# An antibody Fv against membrane-bound lytic murein transglycosylase C

The target, from the Vibrionaceae transglycosylase: MQVIPKTAGADVFNLVKKKPGIPTKEYLFDPANNIDTGAAYFHILKTRYLRDVKNPTSLHFSMISAYNGGTGGVLSTFHPDRKVAMNKLNSMQPKQVYDALTTQHPKGEARRYVQKVLYFQKDFNEGKL

The starting antibody Fv: VH: QVQLVQSGAEVKKPGSSVKVSCKASGGSFIFSVLSWVRQAPGQGLEWMGGIVPILGETNYAQKFQGRVTITADESTSTAYMELSSLRSEDTAVYYCARGNLFNRELAFWGQGTLVTVSS VL: DIQMTQSPSSLSASVGDRVTITCRASQSVDDFLNWYQQKPGKAPKLLIYAADKLRSGVPSRFSGSGSGTDFTLTISSLQPEDFATYYCQQEYQVIYTFGQGTKVEIK

Antibody residues carry the prefix H: or L: and are numbered sequentially along each chain; target residues have no prefix. All structures and effects came from computational prediction, and none was confirmed by experiment.

The starting Fv covered a largely helical site. CDR-H3 lay against T37, A40, Y41 and I44, CDR-H2 reached N68, G70 and K107, and the light chain faced R48, R51, D81 and R82. Each mutant was compared with the baseline, the best design up to that point.

## The heavy-chain loops at Y41 and Y67

The predicted outcome of H:F31L, H:F102L and L:Q93M together was a large loss of binding. H:F31 had rested on T37, H:F102 had covered L28, T37, A40, Y41 and I44, and L:Q93 had hydrogen-bonded to D81 and the R82 backbone. The mutant could not be placed reliably on the target. Leucine lacks the broad face of phenylalanine and methionine lacks the amide of glutamine, but no single edit could be blamed.

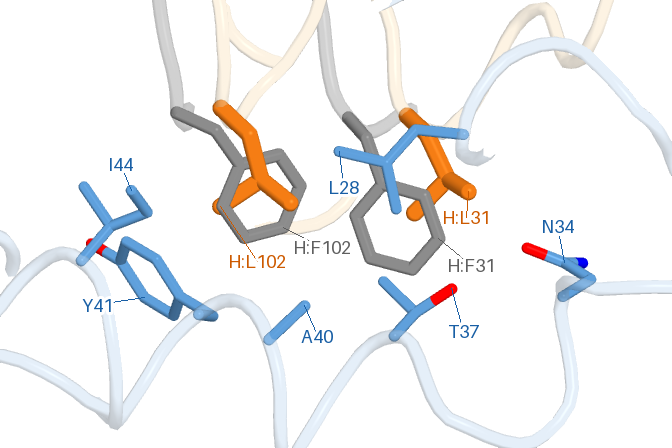
H:F102L and H:F31L near T37, A40, Y41 and I44, with old side chains in gray, new ones in orange and target residues in blue. These views use one predicted model apiece and draw its polar contacts as dashes; some don't hold up in repeat predictions, and the text doesn't count them.

H:I54R, H:L55V and L:Q27T made the binder stick more tightly in the prediction. H:I54 had made no lasting contact, whereas the arginine lay along Y67 and hydrogen-bonded to its backbone. H:V55 kept the backbone bond to K107 and touched N68 and G69 instead of N68 and G70, while L:T27 gave up the bond to D81. The Fv moved, gaining a salt bridge from L:E91 to R48 and losing some CDR-H3 contacts with K25 and F29. All three edits entered the baseline, their separate contributions unresolved.

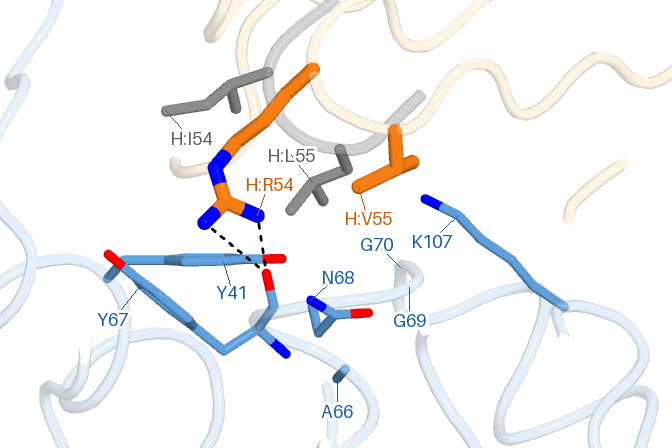
H:L55V and H:I54R beside Y67, N68, G69, G70 and K107.

Under H:E105A, in CDR-H3, the modelled interface became stronger, and the edit was kept. The glutamate no longer engaged the target, and neither did the alanine. Elsewhere, the L:E91 salt bridge disappeared and H:R104 came close to the like-charged R82. Removing an unpaired charge may have helped, but the contacts did not explain the gain.

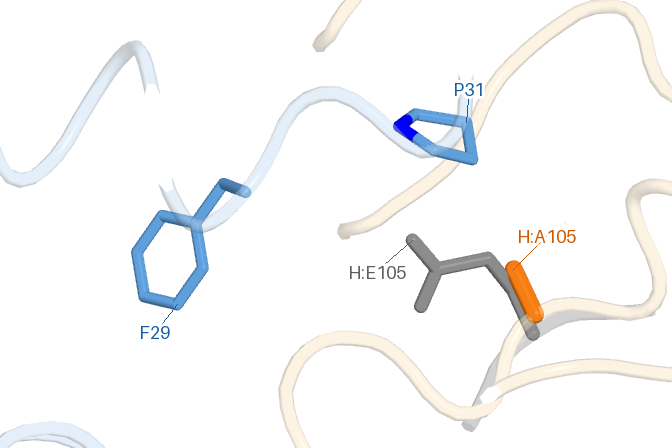
H:E105A with target residues F29 and P31.

The reversion H:R54I greatly loosened the binder's predicted grip. Isoleucine lost the packing and the backbone hydrogen bond at Y67, and a new backbone bond from L:Y92 to R82 did not compensate. This mutant isolated the value of H:R54, which was retained. Arginine probably suited the position because its long side chain could lie against the tyrosine while donating a hydrogen bond.

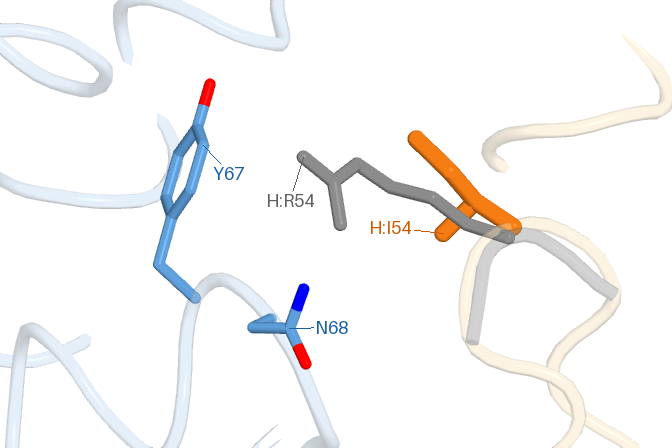
H:R54I next to Y67 and N68.

## The basic residues R48, R51 and K107

H:S28Y, H:V55N and L:D31N together produced a large predicted loss of binding. Position H:28, in CDR-H1, stayed clear of the target. H:N55 touched K107 but lost the backbone bond to it and the packing against N68 and G69. L:N31 offered a hydrogen bond to R48 where the aspartate had formed salt bridges with R48 and R51. The Fv settled differently, with new contacts from H:V52 and H:E57 and with H:F31 off T37. Either the polar residue at H:55 or the lost charge at L:31 might have been responsible, and the baseline stood.

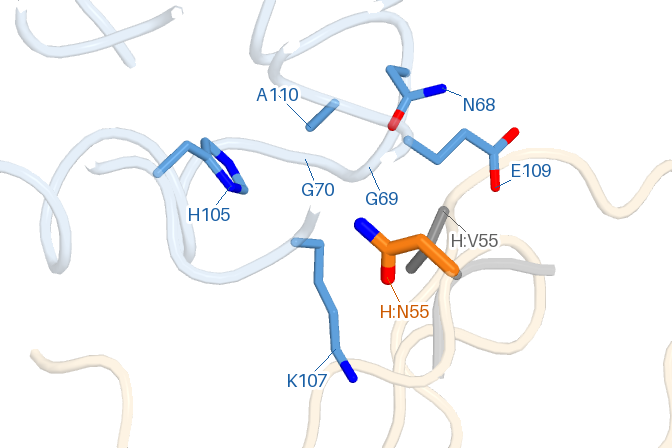
H:V55N among N68, G69, G70 and K107.

L:D31W alone was predicted to make the binder stick far less tightly. No dependable bound arrangement emerged, so the tryptophan's contacts were unknown. A bulky neutral ring cannot replace the salt bridges to R48 and R51. Together with the mutant carrying L:D31N, this suggested that the arginines favored a small acidic partner, and the aspartate stayed.

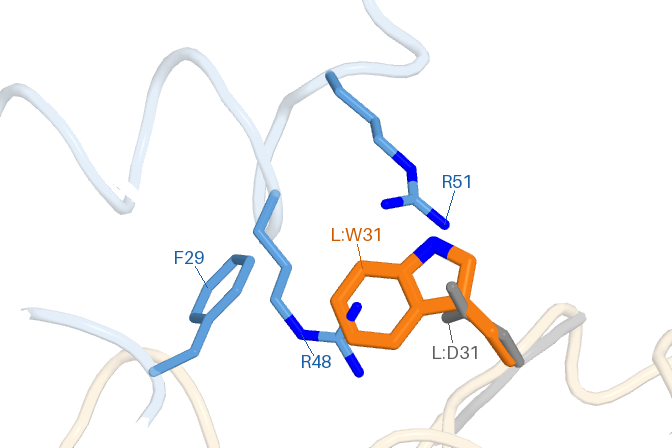
L:D31W near R48 and R51, with the mutant laid onto the baseline's pose.

With H:G56R, the computed interface grew stronger. The glycine, in CDR-H2, had only grazed K107. The arginine made a backbone hydrogen bond to K107 and a salt bridge with E109, so the gain plausibly came from reaching an acidic partner beyond the range of glycine. The edit joined the baseline.

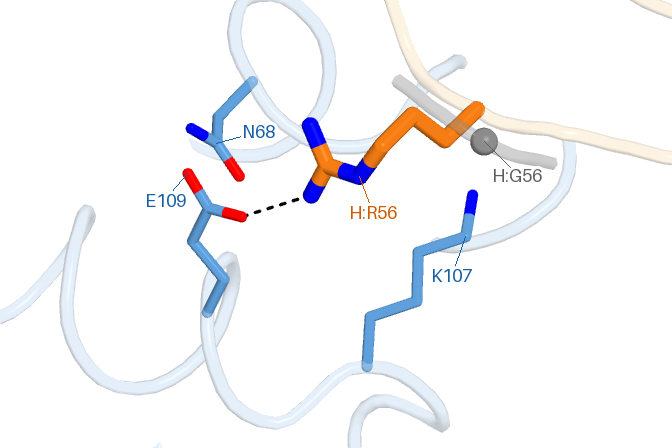
H:G56R with N68, K107 and E109.

## CDR-H1, CDR-H3 and the light chain near D81

H:I30R left the predicted grip essentially as it was. Neither side chain at this CDR-H1 position held a contact with the target. Unlike those at H:54 and H:56, this arginine found no partner, and it was not adopted.

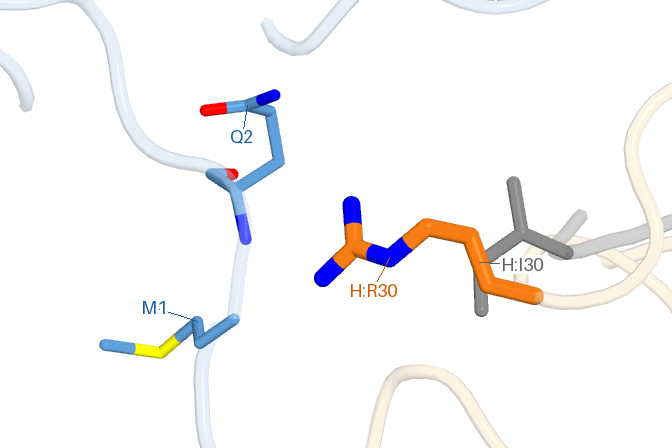
H:I30R with target residues M1 and Q2.

The computed outcome of H:N100D, in CDR-H3, was a loss of binding. Neither residue engaged the target directly, yet the Fv shifted. H:F31 gained contact with Y41 and Y67, while H:R54 lost its bond to the Y67 backbone, H:R56 its salt bridge with E109, and H:F102 its contact with Y41. The effect appeared indirect, and the asparagine remained.

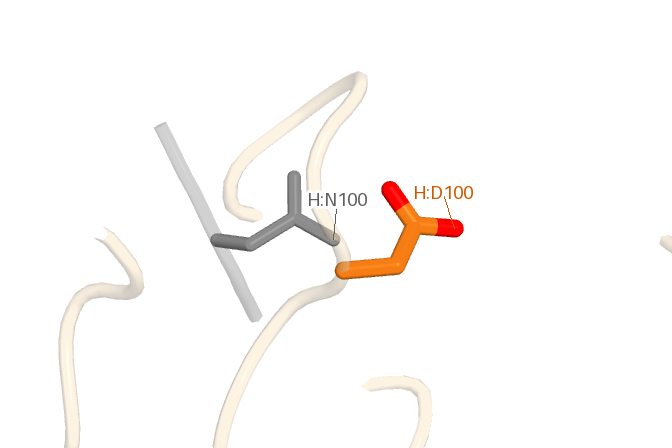
H:N100D, with the baseline laid onto the mutant's pose and no target residue near enough to draw.

After the reversion L:T27Q, the binder was expected to stick about as before. Glutamine restored the hydrogen bond from CDR-L1 to D81, while L:Q93 ceased to lie against R82. The bond brought no net benefit, which suggested that L:Q27T had contributed little earlier. Threonine stayed in the baseline.

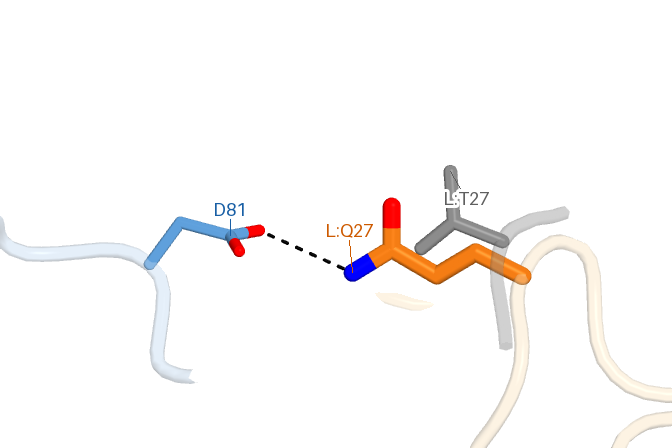
L:T27Q beside D81.

Under H:V55M, L:F32Y and L:Q93M, the predicted interface became much weaker, and no trustworthy complex was obtained. H:V55 had fitted against N68, G69 and G70, L:F32 had lain against R48, Y49 and R82, and L:Q93 had bonded to D81 and the R82 backbone. A longer side chain at H:55 or an added hydroxyl at L:32 might have crowded these sites. L:Q93M had also appeared in the first mutant, which cast suspicion on the loss of the amide without isolating it. None of the edits was kept.

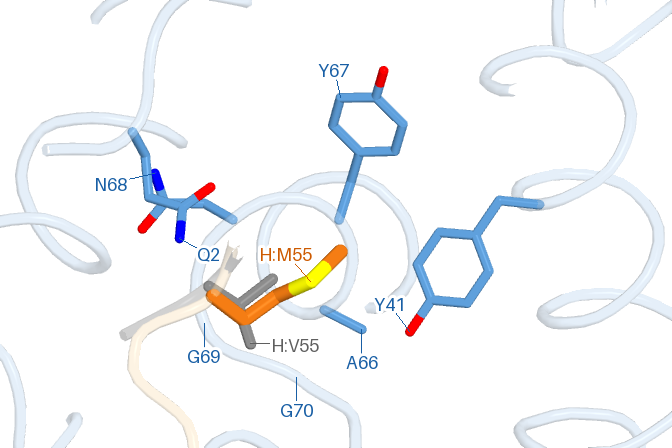
H:V55M near Y67, N68, G69 and G70.

H:F31M, H:N100D and H:F108V together kept the modelled grip about the same. H:M31 only brushed T37, H:D100 lightly touched F29, and position H:108, in CDR-H3, remained out of contact. The penalty of H:N100D alone thus seemed to depend on its context, although the contacts did not show why. The baseline was unchanged.

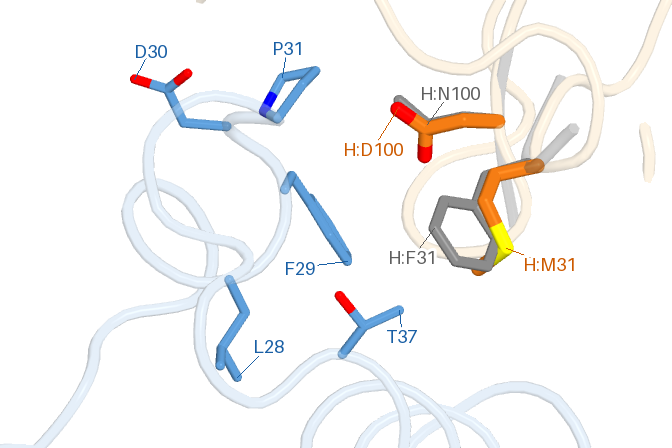
H:F31M and H:N100D with L28, F29 and T37.

H:F31M by itself gave no real change in predicted binding. Methionine rested on T37 as phenylalanine had, suggesting that this contact needed a nonpolar side chain but no aromatic ring. The baseline kept its phenylalanine.

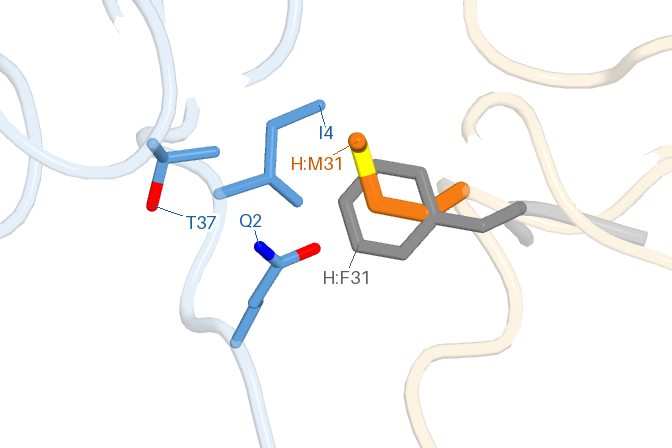
H:F31M near Q2, I4 and T37.

## Contacts with R82 and Y41

L:Y92D, in CDR-L3, made the binder stick far less tightly in the model. The tyrosine had lain against R82, and the aspartate kept that contact and added a salt bridge. However, the Fv was repositioned: H:R54 lost packing and a hydrogen bond at Y67, and a backbone bond to Y49 passed from H:R104 to H:L101. The aromatic ring may have helped orient the whole Fv in a way the charge pair could not, and it was retained.

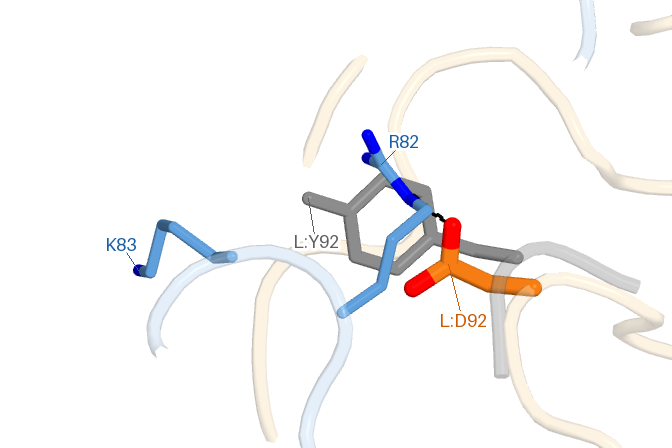
L:Y92D beside R82 and K83.

Under H:L101R, in CDR-H3, the interface was predicted to become much weaker. Arginine still touched Y41, as leucine had, but the binder moved. H:E57 gained packing against G72 and H:F102 against I44, whereas H:F31 left T37 and H:R54 lost its hydrogen bonds to Y67. A long charged side chain probably fitted poorly at this nonpolar contact, and the edit was not adopted.

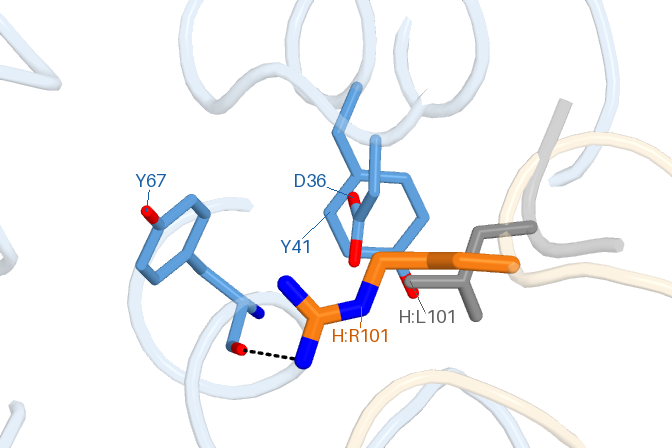
H:L101R among D36, Y41 and Y67.

## The resulting interface

The best design carried H:I54R, H:L55V, H:G56R, H:E105A and L:Q27T. Its interface was modelled with confidence, and its predicted binding was far better than that of the starting Fv.

Its sequence: VH: QVQLVQSGAEVKKPGSSVKVSCKASGGSFIFSVLSWVRQAPGQGLEWMGGIVPRVRETNYAQKFQGRVTITADESTSTAYMELSSLRSEDTAVYYCARGNLFNRALAFWGQGTLVTVSS VL: DIQMTQSPSSLSASVGDRVTITCRASTSVDDFLNWYQQKPGKAPKLLIYAADKLRSGVPSRFSGSGSGTDFTLTISSLQPEDFATYYCQQEYQVIYTFGQGTKVEIK

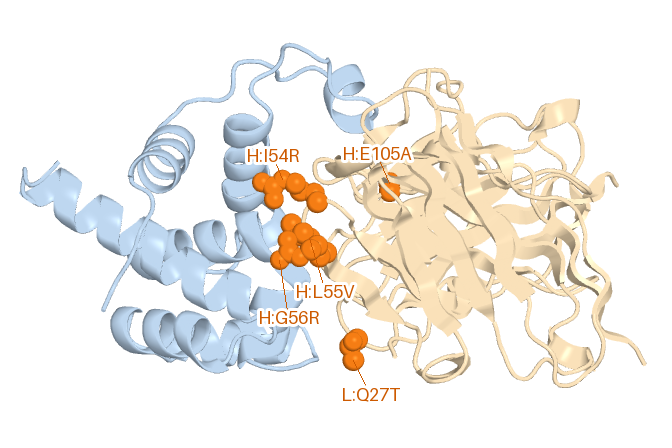
The final complex, with the target in pale blue, the binder in pale orange and the side chains that differ from the start as orange spheres.

The predictions favored arginine at H:54, against Y67, and at H:56, paired with E109. Between them, a compact nonpolar H:V55 fitted N68 to G70 and bonded to K107 through the backbone, though its role was never isolated. The surface at T37, A40 and Y41 was matched by hydrophobic H:L101 and H:F102, with phenylalanine or methionine at H:31. In the light chain, the models favored aspartate at L:31 for R48 and R51 and tyrosine at L:92 for R82. L:F32 and L:Q93 also appeared worth keeping, on the weaker evidence of combined edits.

Outside the direct contacts, alanine was preferred to glutamate at H:105, while the edits at H:30 and L:27 mattered little. The predictions argued against isoleucine at H:54, tryptophan at L:31, arginine at H:101, aspartate at L:92 and, as a lone edit, aspartate at H:100. A new contact was favored only when the rest of the interface held, above all the hold of CDR-H2 on Y67.